Researcher: What surface does the binder cover?

Modeller: A stretch of strand, with neighbouring loops and helices, on the ferrous iron transporter FeoA-like domain-containing protein from Bacteroidota. All structures and outcomes here are computed predictions, not measurements.

Researcher: The target sequence is: MLRLSELIQGQKGMIRKIEDGPFAVQLMEMGFIIDKPVQVDHIAPFGDPIAVQIAGYVLSIRKADAAHVWVEL

The starting antibody Fv is: VH: QVQLVQSGAEVKKPGASVKVSCKASGYTFTDYNINWMRQAPGQGLEWMGWIDPEEGDKKYADKFQGRVTFTLDTSISTAYMELSRLRSDDTAVYYCARKDRSLRYLDYWGQGTLVTVSS VL: DVVMTQSPLSLPVTLGQPASISCRSSQSLEQGPVVPALHWYLQKPGQSPQLLIYKDSNRYSGVPDRFSGSGSGTDFTLKISRVEAEDVGVYYCMQVVGPTTTFGQGTKLEIK

In silico complex, binder last:
């Protein structure tokens, strides 16, 4: 498994784990749900933030927070 | 050239429903979410929600949850917004717009559809 | 949840003079996971809104360079260096936060 922050542009994964933390509930509310897909849409020029396709929309998420989401390719 | 063309003006009585169409052309319909907004006479823009033509996912603004429904007919590249149990304060111009995937702005808007609710 | 507050709501300006419109978000998202996007639109009389500035400071294609945007966090500004007659209309800021979108109330720019 990889952290979402480790994916490159265009890679798609299945969400397998969200680490406990101060923003875990917010991430779930934004559509980060176990066994749901996520895809990296693009990465900002300096590598942060990353834009991901999730739950029918595109979300710009900070890389440090994306690192708490684990995906299987 | 990208274009969003909406259905014509409607006059409705309180308690009725209205369905506004938004036909897209000049781009791949499933590549962009369709957002819906309204604007009461002399008032500001109000966001109502969006629908994803690729997967059918939707988001309704809290104010409209339970009264608004977004649907699609992808075979004719058309989005629909239906608002039920109309009240006089639902009188507004209703807009559709497409949302850019990466930059998340609304770059092309329909011409607007006036819906008048009067008794 | 998030409220976008614009000021002023009415902005009479003399032709050729500068104009400045402010937009303030009720919530800072600097410490959360989501990065918002802030855009500016102009609705000319009788028209649909048109995009002017995206992601704080970027001019959309075809927008004159007398329009500029700035700001971060909760405070954003749209400036017009020299107002022209075609700039008349209502200016809206729009913030995108995750799956949701919020417009400011609008600023009506008029020529004195």
């Amino acid at each position: 498994m990889l952290r979402l922050s480790e994916l490159i542009q265009g890679q798609k994964g299945m969400i397998r784990k969200i680490e406990d933390g101060p923003f875990a509930v917010q991430l779930m509310e934004m559509g980060f749900i176990i066994d749901k897909p996520v895809q990296v849409d693009h990465i900002a020029p300096f590598g942060d933030p990353i834009a991901v396709q999730i739950a029918g929309y595109v979300l710009s998420i900070r890389k440090a927070d994306a690192a708490h989401v684990w995906v299987e390719l | 050239q990208v274009q969003l063309v909406q259905s014509g003006a409607e006059v409705k009585k309180p308690g009725a429903s209205v369905k506004v169409s938004c036909k897209a052309s000049g781009y791949t319909f499933t590549d962009y979410n369709i957002n819906w907004m309204r604007q009461a006479p002399g008032q500001g823009l109000e966001w109502m929600g969006w629908i994803d033509p690729e997967e059918g996912d939707k988001k309704y603004a809290d104010k409209f949850q339970g009264r608004v429904t977004f649907t699609l007919d992808t075979s004719i590249s058309t989005a629909y917004m239906e608002l039920s149990r109309l009240r006089s304060d639902d009188t507004a111009v209703y807009y559709c717009a497409r949302k850019d995937r990466s930059l998340r702005y609304l770059d092309y808007w329909g011409q607007g559809t006036l819906v008048t609710v009067s008794s | 949840d998030v409220v976008m507050t614009q000021s002023p709501l009415s902005l009479p300006v003399t032709l050729g003079q500068p104009a400045s419109i402010s937009c303030r978000s009720s919530q800072s998202l600097e410490q959360g996971p989501v990065v918002p996007a802030l855009h500016w639109y102009l609705q000319k009389p009788g028209q649909s809104p048109q995009l002017l500035i995206y992601k704080d400071s970027n001019r959309y294609s075809g927008v004159p360079d007398r329009f500029s945007g700035s700001g971060s966090g909760t405070d954003f500004t749209l400036k017009i260096s020299r107002v022209e007659a075609e700039d008349v209309g209502v200016y809206y800021c729009m913030q995108v936060v995750g799956p949701t979108t919020t417009f400011g109330q609008g600023t009506k720019l008029e020529i004195k």

Numbering is sequential along each chain. HC and LC mark the binder's heavy and light chains; unmarked residues are the target's.

LC Val35 touches Pro49, Ser60 and Arg62, pairing backbones with Ser60, while LC Pro99 rests on Tyr57. What do LC p.Val35Asn and LC p.Pro99Met do?

Modeller: Together they are predicted to be very harmful, leaving no reliable pose. Lost nonpolar packing may matter, but neither edit can be singled out.

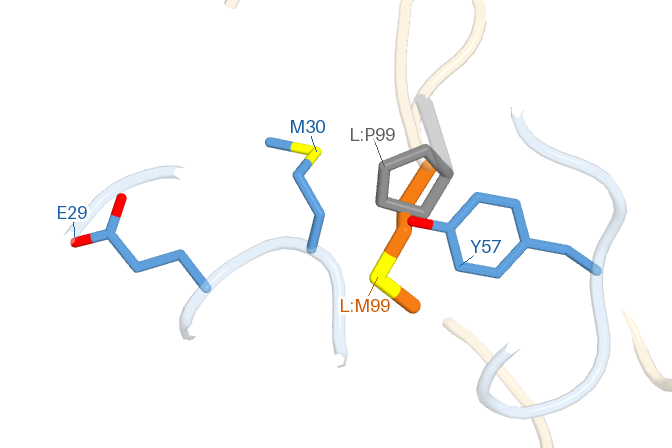
LC p.Pro99Met overlaid on the earlier pose near Met30 and Tyr57, with the old side chain gray, the new orange and target residues blue. These views use one predicted model apiece and draw its polar contacts as dashes; a bond that most other predictions lack is treated as absent in the text.

Researcher: LC Pro33 sits against Phe23, Gln26, Leu27 and Asp65 and pairs backbones with Arg62. What about LC p.Pro33Gly with LC p.Val35Thr?

Modeller: This variant is predicted to be very harmful, again without a dependable pose. Glycine's flexibility or threonine's polarity may unsettle their loop, CDR-L1.

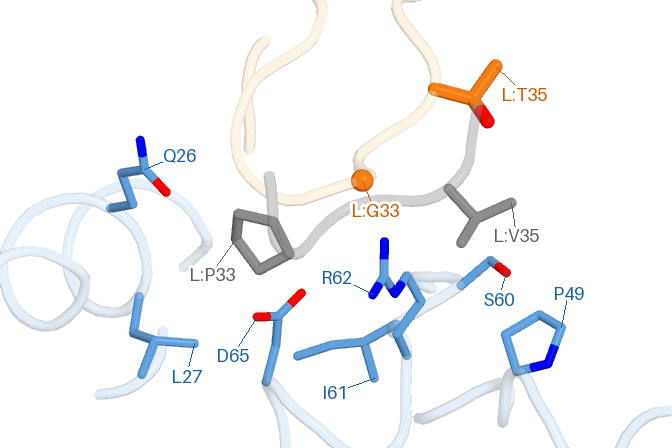
LC p.Pro33Gly and LC p.Val35Thr near Leu27, Pro49, Ser60 and Arg62.

Researcher: And HC p.Asp57Tyr with LC p.Val97Leu? The CDR-H2 aspartate touches Ala55 and Gly56; the CDR-L3 valine has no stable contact.

Modeller: The pair is predicted to be helpful and becomes the incumbent, the design that edits now build on. Tyrosine touches the same residues, leucine makes no steady contact, and LC Val34 loses its backbone hydrogen bond to Arg62. A ring may suit this uncharged patch better than a carboxylate, though the edits' effects are inseparable.

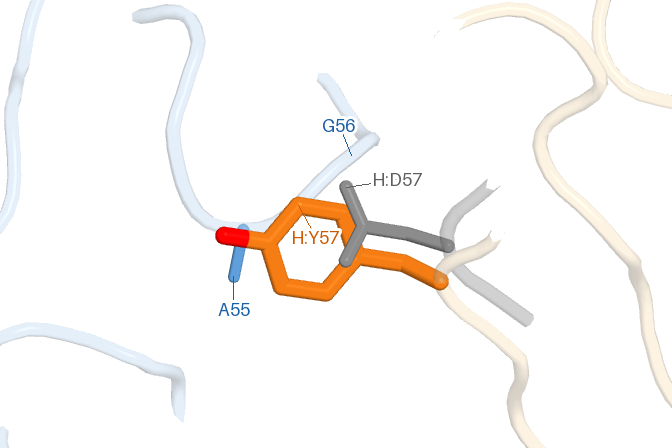
HC p.Asp57Tyr beside Ala55 and Gly56.

Researcher: What does LC p.Pro33Tyr do where proline meets Phe23 and the helices?

Modeller: It is predicted to be strongly harmful. Tyrosine keeps Gln26, Asp65 and the backbone bond but loses Phe23 and Leu27, while LC Pro99 gains Met30. The larger ring probably fits this hydrophobic patch poorly.

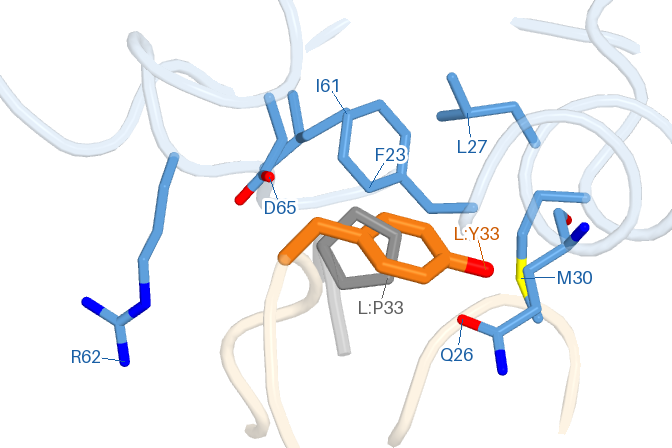
LC p.Pro33Tyr among Phe23, Gln26, Leu27 and Asp65.

Researcher: LC Gln31 grazes Phe23 and Arg62. How does LC p.Gln31Glu fare?

Modeller: Predicted to be helpful, it joins the incumbent. Glutamate only brushes Phe23, and LC Val35 stops packing against Ser60. Negative charge might complement Arg62, but no salt bridge appears to explain the gain.

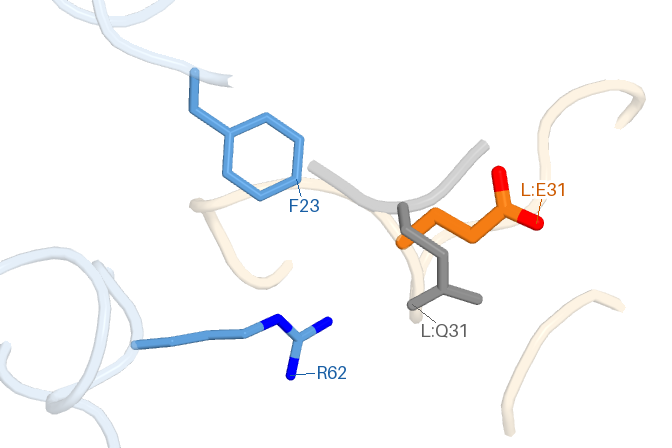
LC p.Gln31Glu near Phe23 and Arg62.

Researcher: LC Gly32 hydrogen-bonds to Arg62 through its backbone, and LC Thr101 has no lasting contact. What about LC p.Gly32Pro with LC p.Thr101Tyr?

Modeller: That combination is predicted to be very harmful, and no trustworthy pose emerges. Proline restricts the backbone and lacks an amide hydrogen, so it may distort CDR-L1, although tyrosine could contribute.

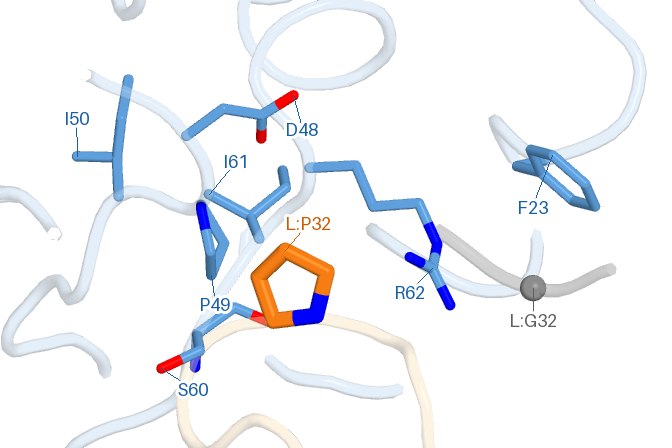
LC p.Gly32Pro overlaid on the earlier pose near Phe23, Pro49 and Arg62.

Researcher: And HC p.Asp52Pro, where aspartate lies against Gly56?

Modeller: The edit is predicted to be severely harmful. Proline only skims Ala55 and Gly56, HC Trp50 and HC Tyr57 lose Gly56, and HC Ser102 loses its bond to Asp41. New contacts elsewhere, including HC Arg101 with Val58, suggest that a reshaped CDR-H2 shifts the binder.

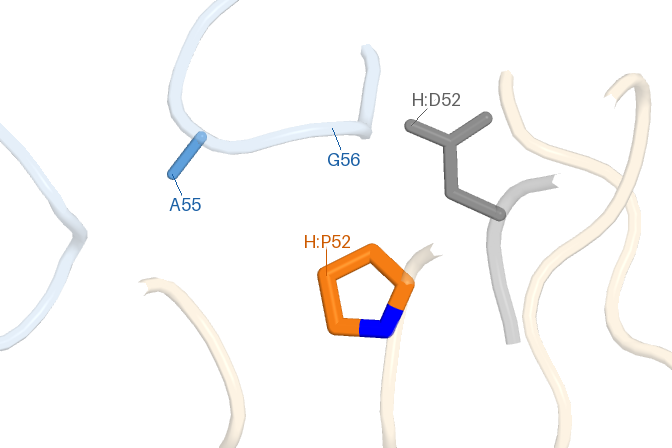
HC p.Asp52Pro beside Ala55 and Gly56.

Researcher: The backbone of LC Leu29 bonds to Arg62. What comes of LC p.Leu29Gln?

Modeller: It is predicted to be helpful and is carried forward. The contacts are unchanged, so they offer no explanation; perhaps glutamine better supports the loop's shape.

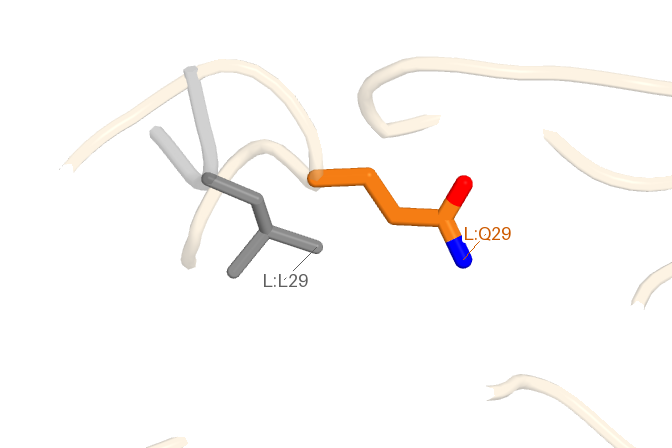
LC p.Leu29Gln, with no target residue close enough to draw.

Researcher: What about LC p.Gly32Asn, at the glycine that bonds to Arg62?

Modeller: Asparagine is predicted to be very harmful. That bond survives, but LC Val35 loses Arg62, HC Trp50 loses Gly56, and CDR-H3 trades Asp41 for contacts with Tyr57 and Val58. As with proline, the loop may need a conformation that glycine adopts more easily.

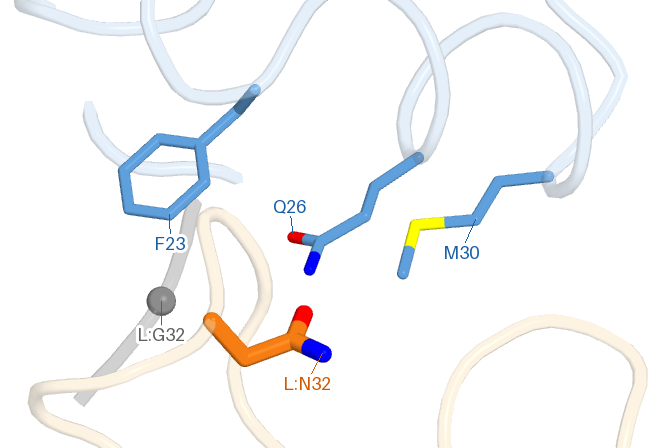
LC p.Gly32Asn near Phe23, Gln26 and Met30.

Researcher: HC Ser102, in CDR-H3, hydrogen-bonds to Asp41, and LC Val34 nestles against Met30 and Leu59. How do HC p.Ser102Asp and LC p.Val34Leu fare?

Modeller: They are predicted to be strongly harmful together. Leucine keeps both partners, but aspartate puts negative charge beside Asp41, and HC Arg101 loses a bond to the Gly56 backbone. Repulsion is plausible, though leucine's bulk may also count.

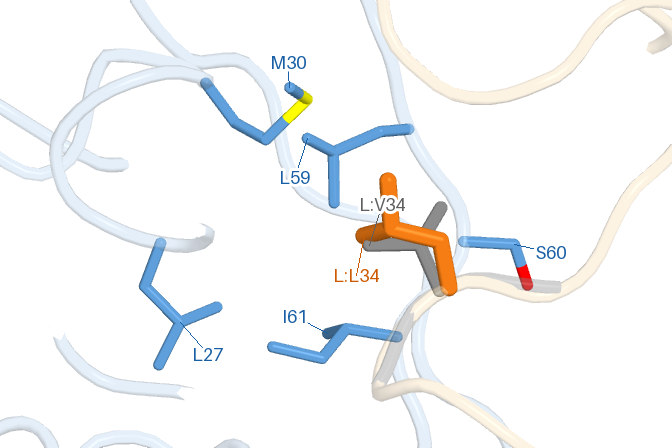
LC p.Val34Leu beside Met30 and Leu59.

Researcher: And LC p.Pro33Phe, replacing the proline that touches Phe23 and Leu27 and bonds to Arg62?

Modeller: This is predicted to be harmful. Phenylalanine keeps proline's packing partners and adds Ile61, but the backbone bond to Arg62 disappears. Extra packing apparently cannot replace proline's compact fit.

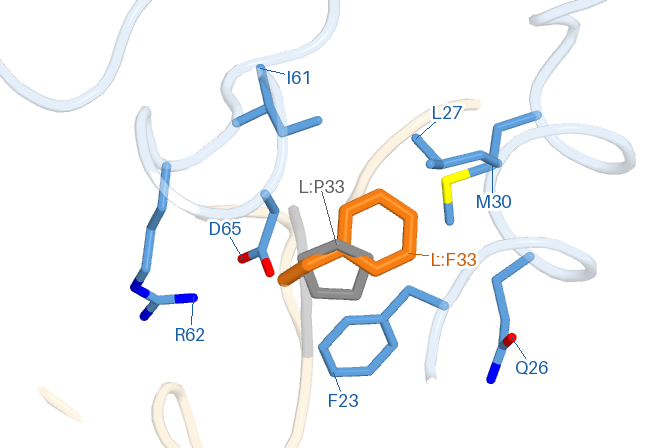
LC p.Pro33Phe among Phe23, Leu27, Ile61 and Arg62.

Researcher: Suppose LC p.Pro33Phe comes with LC p.Gln29Leu, reverting the glutamine whose backbone bonds to Arg62?

Modeller: Against the incumbent, the variant is predicted to be very harmful. Phenylalanine behaves as before, but LC Leu29 and LC Val35 also lose Arg62. The steeper drop suggests that glutamine helps hold the loop in place.

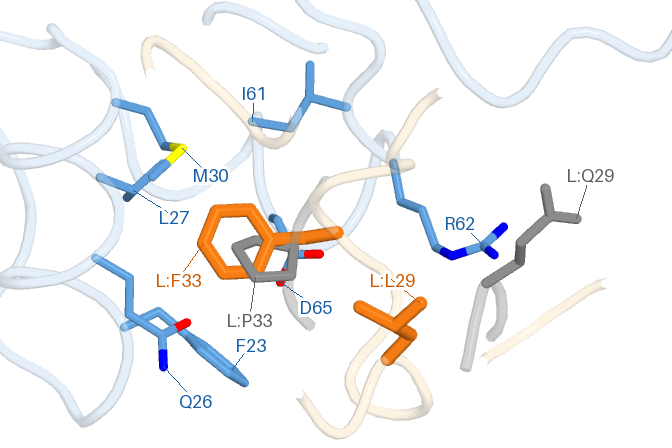
LC p.Pro33Phe and LC p.Gln29Leu, with Phe23, Leu27 and Arg62.

Researcher: What does HC p.Ser102His do at the serine bonded to Asp41?

Modeller: It is predicted to be harmless, faring about the same, so the incumbent keeps serine. Histidine retains the hydrogen bond, probably the important feature, and adds packing against Asp41 without evident benefit.

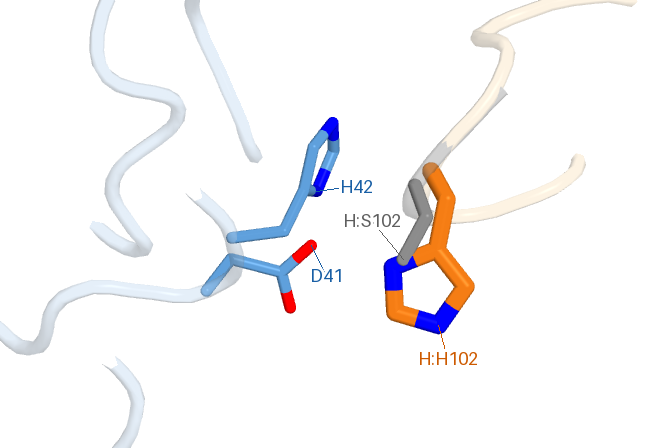
HC p.Ser102His beside Asp41 and His42.

Researcher: And HC p.Ser102Gln, at that same Asp41 contact?

Modeller: Glutamine is predicted to be severely harmful. It merely brushes Asp41 and His42, without the hydrogen bond. Its flexible side chain probably fails to position a donor as serine and histidine do.

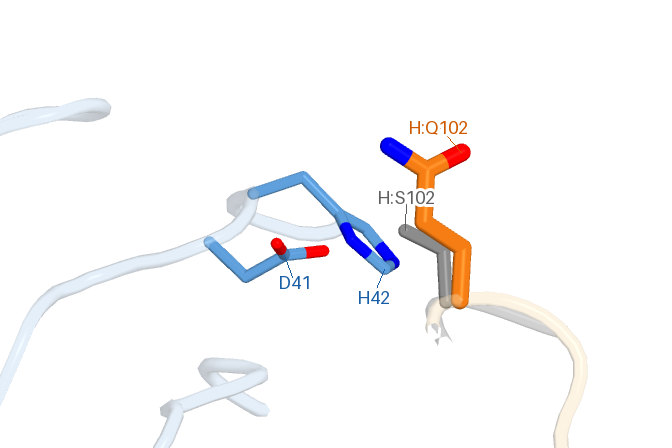
HC p.Ser102Gln beside Asp41 and His42.

Researcher: In the incumbent, HC Tyr57 covers Ala55 and Gly56, and HC Arg104 hydrogen-bonds to Ser60. What about HC p.Tyr57Met with HC p.Arg104His?

Modeller: The pair is predicted to be harmful. Methionine keeps tyrosine's contacts, while histidine exchanges the Ser60 bond for packing against Val58. The bonds from HC Arg101 to Gly56 and HC Ser102 to Asp41 also vanish. That suggests a disturbed CDR-H3, without clearing methionine.

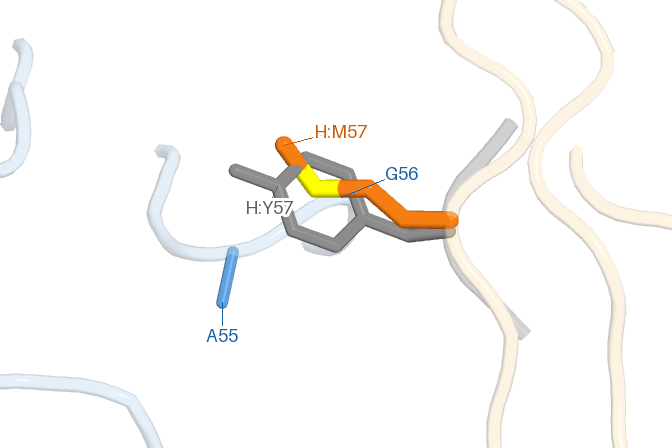
HC p.Tyr57Met beside Ala55 and Gly56.

Researcher: And HC p.Tyr57Phe, over the same Ala55 and Gly56?

Modeller: Removing the hydroxyl is predicted to be harmless, with no clear change, and tyrosine stays. Phenylalanine keeps both contacts, so the ring seems sufficient.

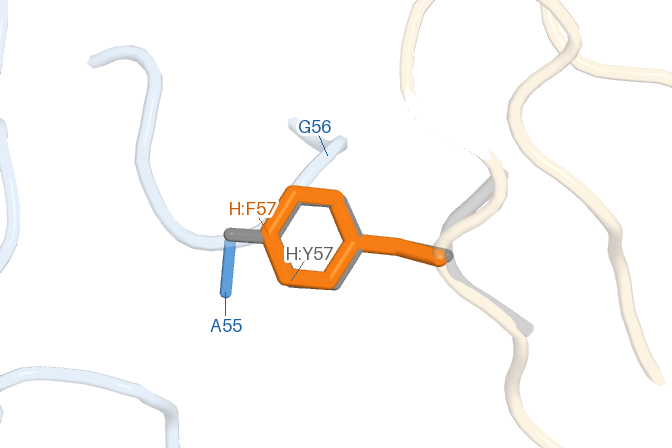
HC p.Tyr57Phe beside Ala55 and Gly56.

Researcher: Which design is best overall?

Modeller: The one carrying HC p.Asp57Tyr, LC p.Leu29Gln, LC p.Gln31Glu and LC p.Val97Leu. It is predicted to be far better than the start, with a confidently modelled interface.

Its sequence is: VH: QVQLVQSGAEVKKPGASVKVSCKASGYTFTDYNINWMRQAPGQGLEWMGWIDPEEGYKKYADKFQGRVTFTLDTSISTAYMELSRLRSDDTAVYYCARKDRSLRYLDYWGQGTLVTVSS VL: DVVMTQSPLSLPVTLGQPASISCRSSQSQEEGPVVPALHWYLQKPGQSPQLLIYKDSNRYSGVPDRFSGSGSGTDFTLKISRVEAEDVGVYYCMQVLGPTTTFGQGTKLEIK

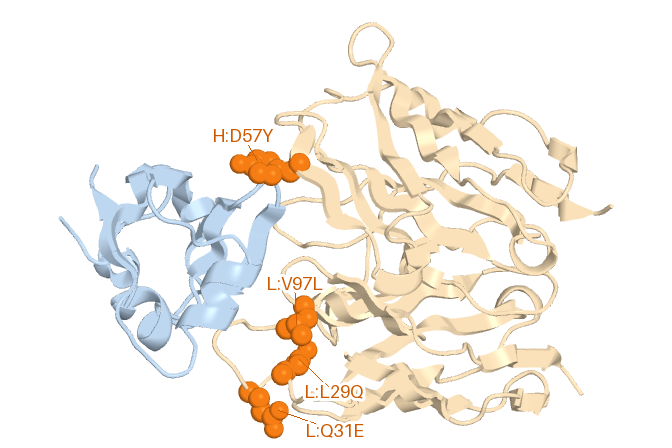
The whole final complex, with the target pale blue, the binder pale orange and side chains that differ from the start as orange spheres.

Researcher: What does this target want from a binder?

Modeller: The predictions favor a CDR-L1 whose backbone bonds to Ser60 and Arg62. That loop does best with LC Gly32 followed by compact nonpolar residues: LC Pro33 against Phe23 and Leu27, LC Val34 against Met30 and Leu59, and LC Val35 against Pro49, though evidence for the valines comes only from paired edits. Nearby, polar LC Gln29 and acidic LC Glu31 are preferred.

On the heavy chain, they favor an aromatic ring at HC position 57, joining HC Trp50 and HC Asp52 around Gly56, a well-placed serine or histidine donor at HC position 102 for Asp41, and probably HC Arg104 for Ser60. They argue against replacing LC Gly32, bulky rings at LC position 33, proline at HC position 52, and glutamine or, less certainly, negative charge facing Asp41.